# Shaping a minibinder for a PepSY-like protein

The surface this binder covers is a patchwork of helix, strand and loop, with lysines and arginines scattered among nonpolar side chains and exposed backbone. It belongs to a putative beta-lactamase-inhibitor-like PepSY-like domain-containing protein from Bacteroidales. The 64-residue binder meets it with two helices and the loop between them. All structures and binding effects here are computed predictions, not experimental findings.

Target sequence: MKNFMKIRNLFFNTLVCAALTACTGDSTSGLPSGAKSFLNKHFSDVEISNVESDDDSDVEVTLENSIRIRFDRRGTWEEINTKKNGMSESLKKLLPNQINNYVSKNYPGRVIRKVERKKYGYEVTLNKPDPVVLKFTKGGAHIPEDEFAQ

Starting binder: QQQQQQRDERIRELRQRIQQYNEEYDQYIDQQQAEGQDPDNEILQRLGAGYDRAVLELLAVLAQ

Predicted complex (target, then binder):
């Protein structure tokens, strides 16, 4: 009974907390099911603080720990801003392994503060000491900064 | 003249292949997330590598 309630409460707390904390449906009404599942899978222990839509039908979700996720109108993630928290192991699985390997090899000790999907691939922002912006192809190859002017 | 036509056709084929890989890559991610799943990294890397190879091949043809 206790273990069943812990497993059910984890999923229940994620879905029911969103439903129980639902304010007129704003916490869930602007989100396709894929976006809700994404938040439930990757951020199950964090409450939603705010949900905003823009004119382009993108939806930006802010969590209580200040993490922000932007979803497109289909509910697919476009941008994850982790602030100081860094990318969890589950979030790192969203990226081609080459990106994670490049960061760990060339910037040991740094964390991915933000990742954004681009038509060419990904833009990755590292935290301190100074912000570093890296660009990668869909295959995960690093794009040197001087090639961005091309 | 026939060499120029072959080059132009190769460029057109590569541009179409790049578009096809780009669509397949994004569609795979969209489908996985719509189903409540994360993308399989091996599939993601395979599709991305296909995109990258086609882009590099196009750049090589254009540089000739």
């Amino acid at each position: 009974m206790k273990n069943f309630m812990k497993i059910r409460n984890l999923f229940f707390n994620t879905l029911v907390c969103a439903a129980l904390t639902a304010c007129t449906g704003d916490s869930t009404s602007g989100l396709p099911s894929g976006a809700k599942s994404f938040l439930n899978k990757h951020f199950s222990d964090v409450e939603i603080s705010n949900v905003e839509s823009d004119d382009d039908s993108d939806v930006e979700v802010t969590l209580e720990n200040s993490i922000r996720i932007r979803f497109d109108r289909r509910g697919t993630w476009e941008e994850i801003n982790t602030k100081k928290n860094g990318m969890s192991e589950s979030l790192k699985k969203l990226l081609p392994n080459q990106i994670n390997n490049y960061v760990s090899k060339n910037y040991p000790g740094r964390v991915i503060r933000k990742v954004e999907r681009k038509k060419y691939g990904y833009e990755v922002t590292l935290n301190k000491p100074d912000p570093v912006v890296l660009k990668f192809t869909k295959g995960g190859a690093h794009i040197p900064e001087d090639e961005f002017a091309q | 003249q026939q060499q120029q036509q072959q080059r132009d056709e190769r460029i057109r084929e590569l541009r179409q292949r790049i578009q096809q890989y780009n669509e397949e890559y994004d569609q795979y991610i969209d489908q996985q997330q719509a189903e409540g799943q994360d993308p399989d990294n091996e599939i993601l890397q395979r599709l991305g590598a296909g995109y990258d190879r086609a882009v590099l091949e196009l750049l090589a043809v254009l540089a000739q």

Each step makes substitutions in the best design so far and is compared with it. Substitutions always refer to the binder.

## The connecting loop and both helices

Q: In what direction, if any, would Asp38Gln with Asp52Tyr move binding to the target?

A: Sharply downward, by prediction. In the starting design, loop residue Asp38 hydrogen-bonds to the target's His42, while Asp52 in helix 2 bonds to the target's Thr137 and Gly139 backbone. The variant cannot be placed reliably, so either lost carboxylate could be responsible.

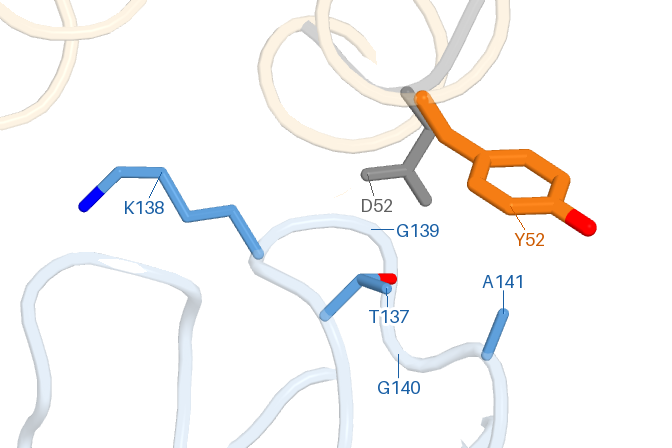
Asp52Tyr laid onto the earlier pose near target residues Thr137 to Ala141, with the old side chain gray, the new one orange and the target blue. Throughout, dashed lines are the polar contacts of just the one model drawn; a bond that most other predictions lack is treated as absent in the text.

Q: Is the Asp26Tyr, Asp30Ala, Asn41Tyr variant a weaker or stronger partner?

A: Weaker, the model suggests. In helix 1, Asp26 gives up salt bridges to the target's Arg117 and Lys138, and Asp30 its bridge to Arg74. In helix 2, Tyr41 rests against the target's Asn97 without the old amide's hydrogen bonds. The rings' new contacts seem poor compensation.

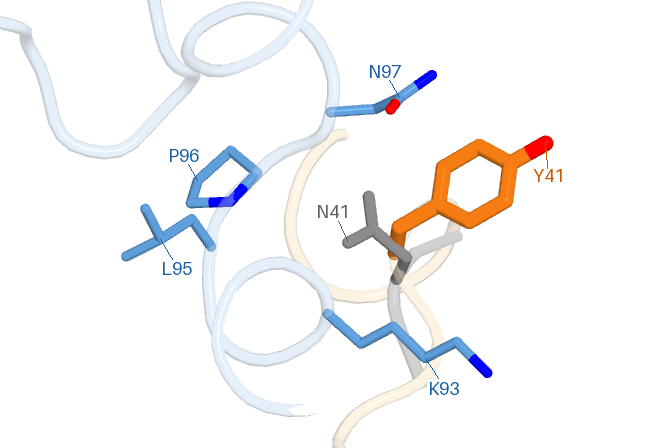
Asn41Tyr beside the target's Lys93, Leu95, Pro96 and Asn97.

Q: Is Tyr25Gln with Pro39Tyr and Gly48Gln an upgrade or a downgrade?

A: A large predicted downgrade. Tyr25, in helix 1, had hydrogen-bonded to the target's Tyr122 and Lys138 backbone. Pro39 in the loop and Gly48 in helix 2 only grazed the target. Losing the ring or adding bulk could hurt, but no dependable pose emerges to show which.

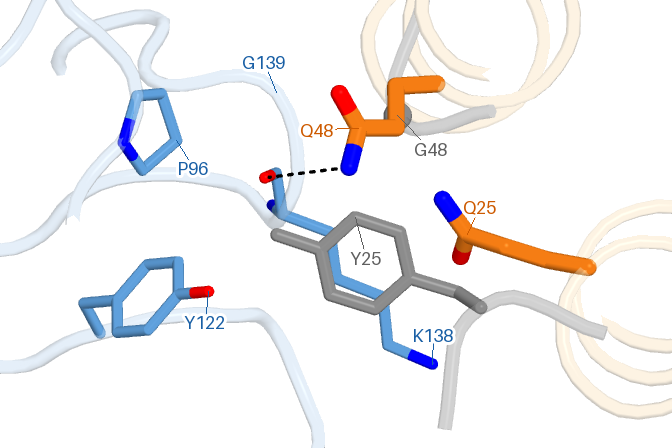
Tyr25Gln and Gly48Gln with the target's Pro96, Tyr122, Lys138 and Gly139.

## Helix 2 and the target's loops

Q: Which way would Gln45Asp with Asp52Thr move binding?

A: Downward, in the model. Asp45, in helix 2, gains a hydrogen bond to the target's Asn97 backbone. Thr52 keeps the bond to the target's Thr137 but switches backbone partners from Gly139 to Lys138. A neutral hydroxyl may be a poor stand-in for the carboxylate, though the contacts give no clear explanation.

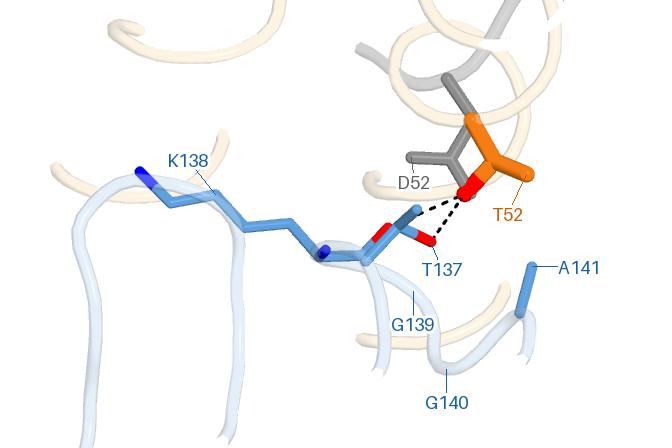
Asp52Thr beside the target's Thr137, Lys138, Gly139 and Ala141.

Q: Does Asn41Phe with Asp52Ser make a weaker or stronger partner?

A: Much weaker, as predicted. Phenylalanine cannot reproduce Asn41's hydrogen bonds to the target's Leu95 and Asn97, and serine is shorter than aspartate and uncharged. The binding geometry becomes uncertain, perhaps because both polar anchors of helix 2 change together.

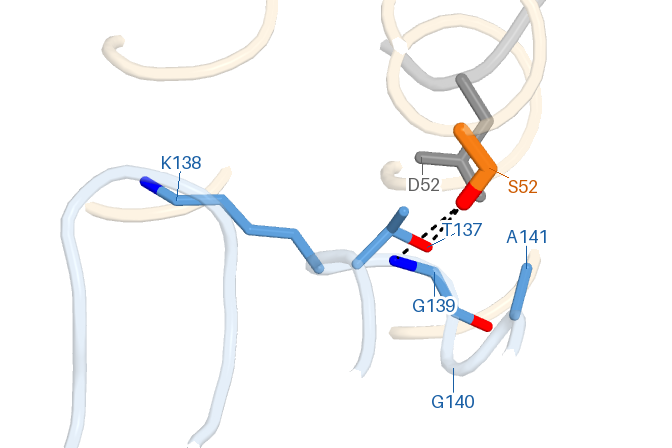
Asp52Ser near the target's Thr137, Lys138 and Gly139.

## Helix 1 and its neighbours

Q: Is Tyr25Arg with Ala34Glu and Asp38Leu an upgrade or a downgrade?

A: A steep computed downgrade. Arginine puts positive charge where Tyr25 lay against the target's Lys138, and leucine removes Asp38's hydrogen-bonding group. Ala34, in helix 1, had made only glancing contact. Charge repulsion is plausible, but there is no trustworthy pose in which to check it.

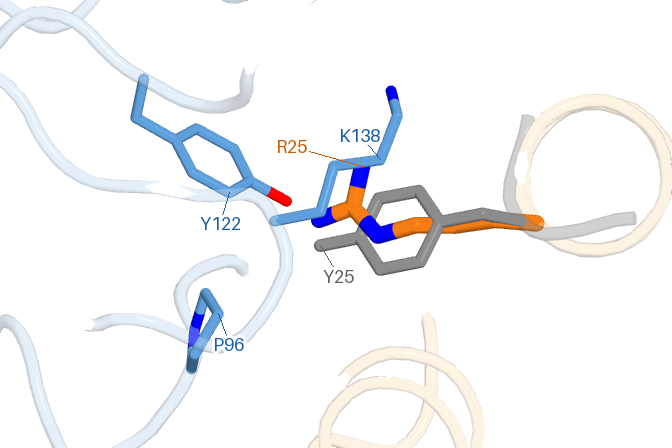
Tyr25Arg laid onto the earlier pose near the target's Pro96, Tyr122 and Lys138.

Q: Where would Tyr25Phe, Asp26Gln and Ile29Phe take binding?

A: Far downward, according to the prediction. Phe25 still lies against the target's Lys138 but lacks tyrosine's hydrogen-bonding hydroxyl. Neutral Gln26 cannot form salt bridges, and position 29 leaves the target's Arg117 for Trp77. Together, these substitutions appear to loosen helix 1 from the basic patch.

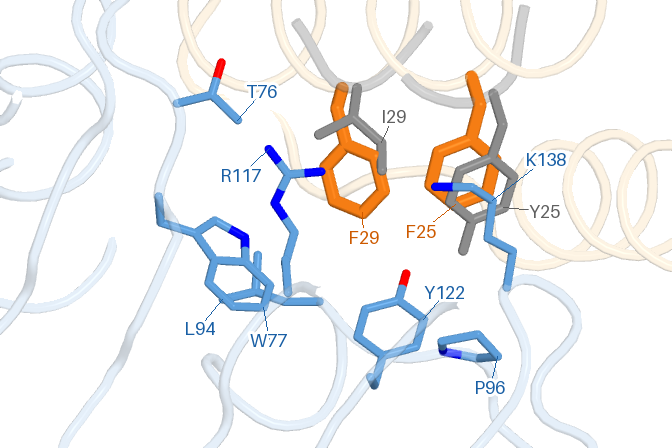
Ile29Phe and Tyr25Phe among the target's Trp77, Arg117, Tyr122 and Lys138.

Q: Is the Ala34Glu, Ala49Lys variant a weaker or stronger partner?

A: Weaker, it appears from the model. Both alanines sit at the fringe of the interface. Glu34 finds no lasting partner, and Lys49, in helix 2, merely brushes the target's Gln98 and Gly139. The cost may be indirect, since Asp26 loses its bridge to the target's Arg117.

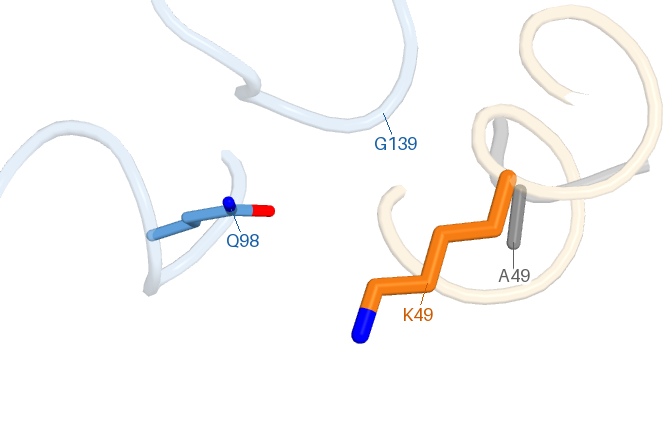
Ala49Lys near the target's Gln98 and Gly139.

## Around the target's Lys138

Q: Does Tyr25Phe with Gln45Ser and Tyr51Ser amount to an upgrade or a downgrade?

A: A predicted downgrade. Phe25 stays against the target's Tyr122 and Lys138 without hydrogen-bonding to them. Ser45 gains a bond to the target's Asn97 backbone, while Ser51, in helix 2, loses the old ring's contact with Lys138. Either tyrosine could account for the decline.

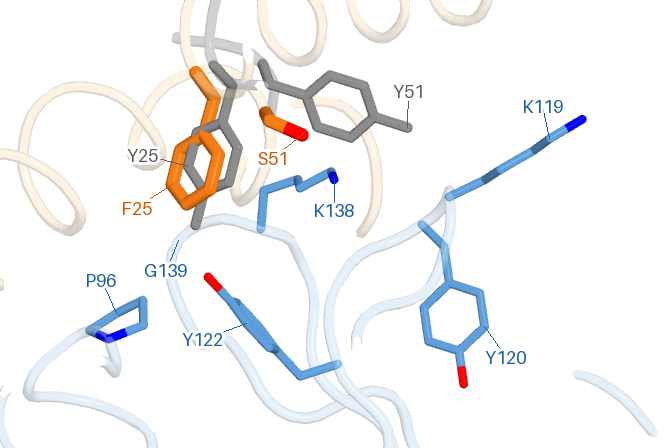
Tyr25Phe and Tyr51Ser with the target's Tyr120, Tyr122 and Lys138.

Q: In what direction would Tyr25Phe, Asp30His and Gly48Ala move binding?

A: Steeply downward, the calculation says. Phe25 again lacks the hydroxyl's bonds, His30 lies against the target's Arg74 and Thr76 without a salt bridge, and Ala48 meets the target's Lys138. The pose shifts, and the binder's Asp26 and Ile29 lose their hold on Arg117. The added methyl at 48 may contribute to that displacement.

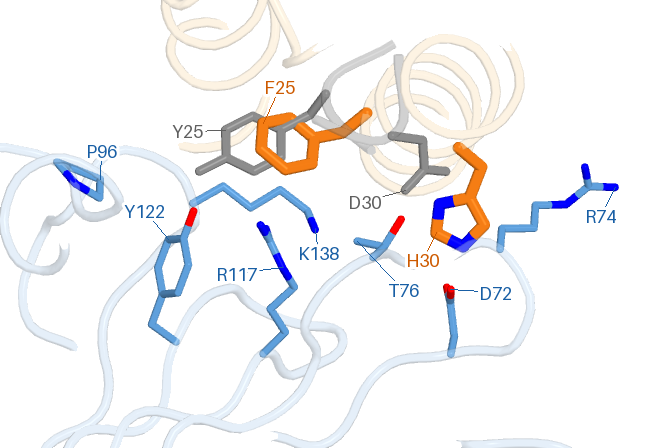
Asp30His and Tyr25Phe with the target's Arg74, Thr76, Tyr122 and Lys138.

Q: Do Asn41Gln, Gln45Ser and Gly48Ala give a weaker or stronger partner?

A: A far weaker one, in the prediction. Gln41 bonds to the target's Leu94 backbone instead of Leu95 and Asn97, Ser45 makes no persistent contact, and Ala48 again meets the target's Lys138. The binder's Gln33 also loses its bonds to the Gly75 and Trp77 backbone. Each side chain tried at 48 accompanies a large drop, hinting that space is tight.

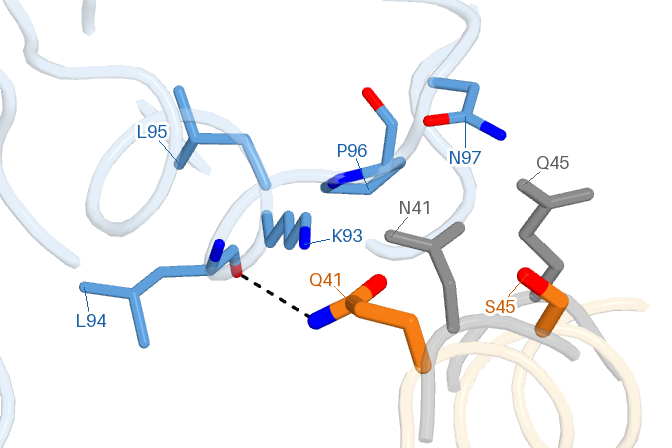
Asn41Gln and Gln45Ser along target residues Lys93 to Asn97.

## The binder's connecting loop

Q: Is Gln37Glu with Asp38Tyr and Asp52Arg an upgrade or a downgrade?

A: A major modelled downgrade. Loop residue Gln37 only skimmed the target's Lys41, which glutamate might attract. However, both contacting aspartates become bulky, and position 52 reverses its charge near the target's Lys138. No convincing arrangement is found, so the effects cannot be separated.

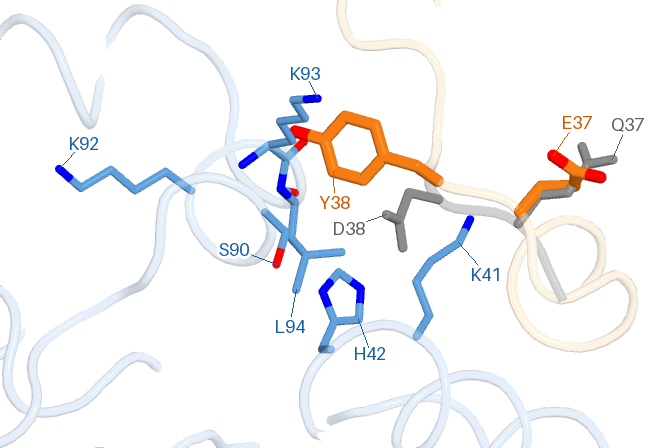
Asp38Tyr and Gln37Glu laid onto the earlier pose near the target's Lys41, His42 and Leu94.

Q: How would Ile29Leu with Asp38Gly move binding?

A: A long way down, by prediction. Leu29 makes only faint contact with the target's Arg117, where isoleucine had rested. Gly38 gives up the target's His42 and Leu94. Glycine may also make the loop too flexible, although the change at 29 could share the blame.

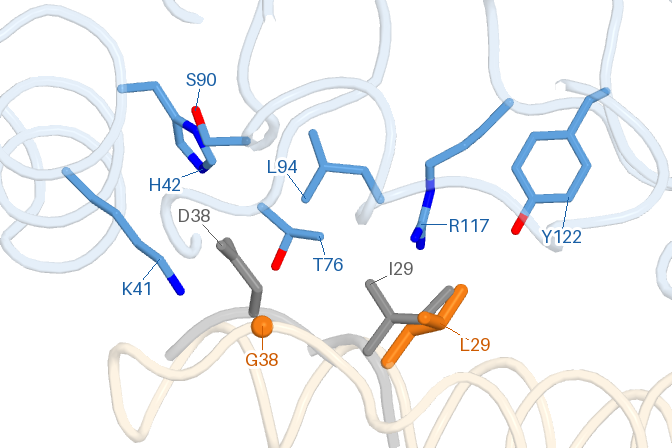
Asp38Gly and Ile29Leu with the target's Lys41, His42, Leu94 and Arg117.

## Facing the target's Arg74 and Thr76

Q: Is the Asp30His, Tyr51Ser variant a weaker or stronger partner?

A: Apparently neither; predicted binding is about the same. His30 replaces the salt bridge to the target's Arg74 with a hydrogen bond and removes a like-charge encounter with the target's Asp72. Ser51 lets go of Lys138, while the binder's Gln45 gains backbone bonds to Asn97 and Gln98. Gains and losses may cancel, and the starting design stays in place.

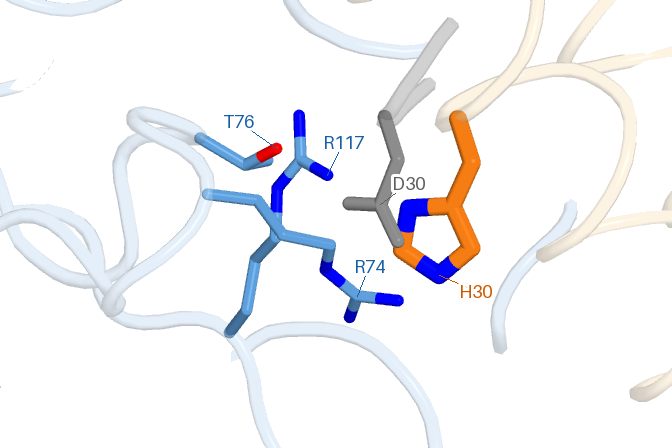
Asp30His near the target's Arg74, Thr76 and Arg117.

Q: Is Gln19Asp with Asp30His and Leu44Met an upgrade or a downgrade?

A: A predicted upgrade. Asp19, in helix 1, has no stable contact, like the glutamine before it. His30 lies against the target's Arg74 and bonds to Thr76, without the repulsion from Asp72. In helix 2, flexible Met44 settles against the target's Pro96, which leucine hardly reached. No substitution can take sole credit, and all three carry forward in the best design so far.

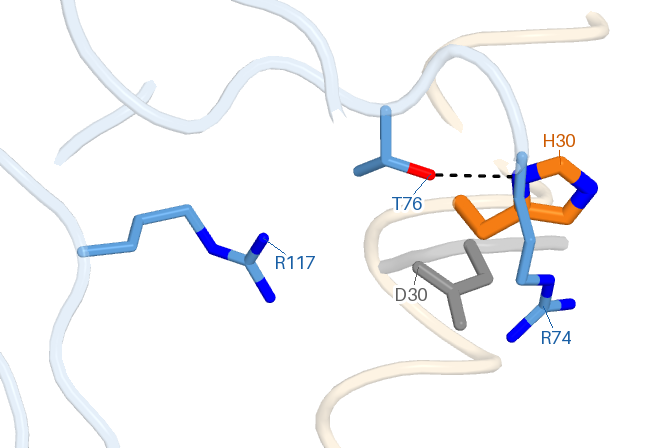
Asp30His with the target's Arg74, Thr76 and Arg117.

Q: Which way would Gln33Phe with Asn41Thr move binding?

A: Downward, the model indicates. Phe33, in helix 1, nestles among the target's Phe38, Thr76, Trp77 and Leu94, but sacrifices glutamine's bonds to the backbone of Gly34, Gly75 and Trp77. Thr41 loses the bonds to the target's Leu95 and Asn97. Added nonpolar contact seems not to make up for the missing amides.

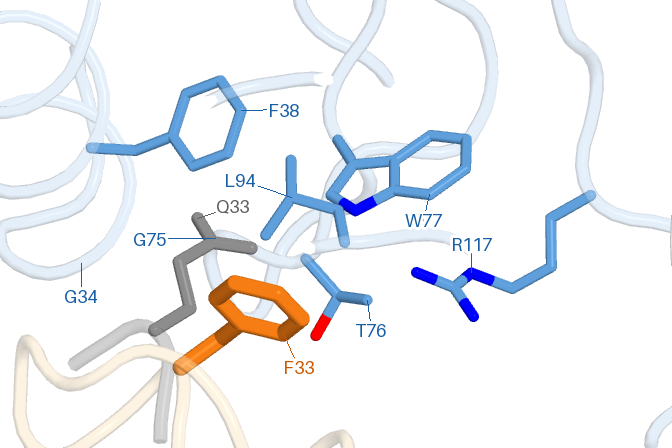
Gln33Phe among the target's Phe38, Thr76, Trp77 and Leu94.

## Along helix 2

Q: Does His30Asp with Asp52Tyr make a weaker or stronger partner?

A: Weaker, as computed. Restoring Asp30 brings back both the bridge to the target's Arg74 and the unfavorable closeness to Asp72. Tyr52 leans on the target's Thr137 but forms none of aspartate's hydrogen bonds. That loss is a likely contributor, though it is not isolated.

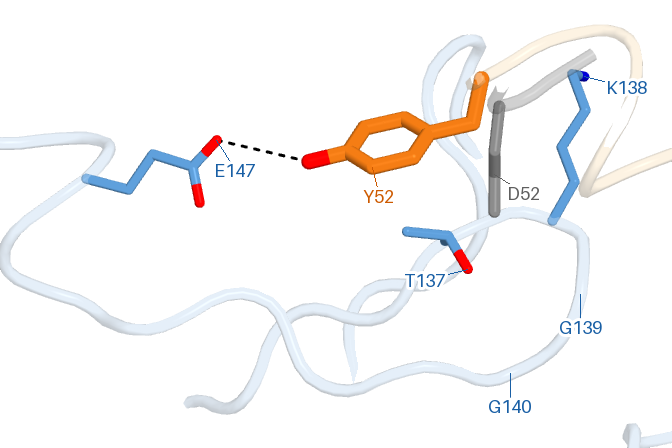
Asp52Tyr near the target's Thr137, Lys138, Gly139 and Glu147.

Q: Is Asn41Gln with Tyr51Ser an upgrade or a downgrade?

A: An upgrade, by prediction, and both carry forward. Gln41 retains the bonds to the target's Leu95 and Asn97 backbone. Ser51 touches the target's Lys138 but releases the Lys119 backbone, which the binder's Asn22 now bonds to, while Asp19 forms a salt bridge with Lys119. Removing the ring may let helix 1 settle closer. Both substitutions appeared earlier in unsuccessful variants, so their value seems to depend on their surroundings.

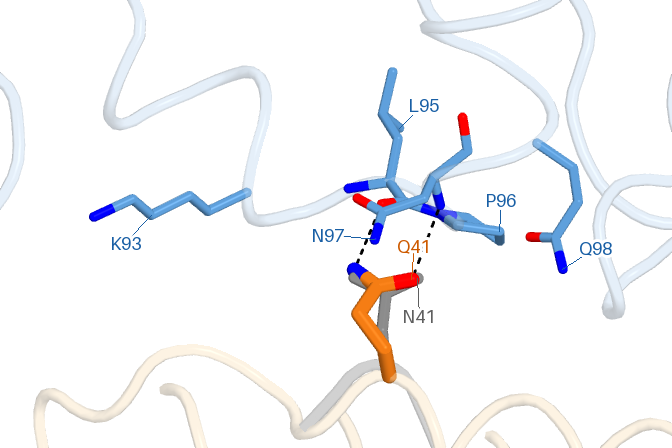
Asn41Gln beside the target's Leu95, Pro96, Asn97 and Gln98.

## What the target asks of a binder

The best design overall carries Gln19Asp, Asp30His, Asn41Gln, Leu44Met and Tyr51Ser. It is predicted to bind far better than the starting design, with a confidently modelled interface.

Final binder: QQQQQQRDERIRELRQRIDQYNEEYDQYIHQQQAEGQDPDQEIMQRLGAGSDRAVLELLAVLAQ

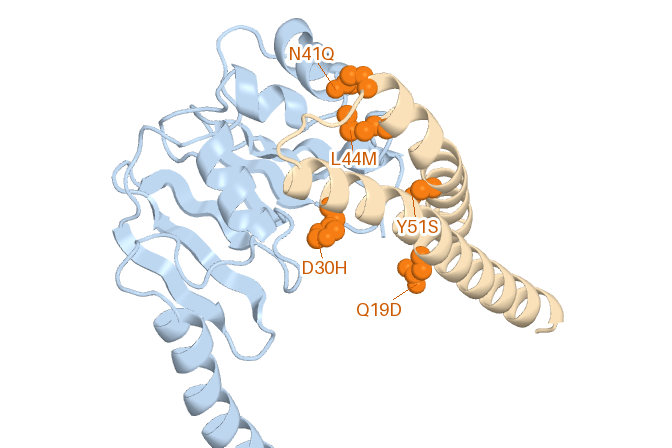
The whole final complex, with the target pale blue, the binder pale orange and side chains that differ from the start as orange spheres.

Because substitutions always came in groups, preferences at single positions remain inferences. In helix 1, the predictions favor acids at 19 and 26, facing the target's Lys119, Arg117 and Lys138. They also favor Tyr25, whose hydroxyl reaches the target's Tyr122, along with Ile29, a histidine at 30 beside the target's Arg74 and Thr76, and a glutamine at 33 that bonds to exposed backbone.

In the loop and helix 2, they favor aspartates at 38 and 52, which in the final model engage the target's Lys41 and its Thr137 to Gly139 stretch, respectively. An amide suits position 41 when it can reach the target's Leu95 and Asn97 backbone, and methionine at 44 fits against Pro96. Glycine is preferred at 48, and a small serine works at 51 in this setting.

The predictions argue against replacing Tyr25 or the aspartates at 26, 38 and 52, adding bulk at 48, or trading the amides at 33 and 41 for aromatic rings. This target appears to want well-placed hydrogen bonds and acids matched to its basic residues more than extra nonpolar bulk.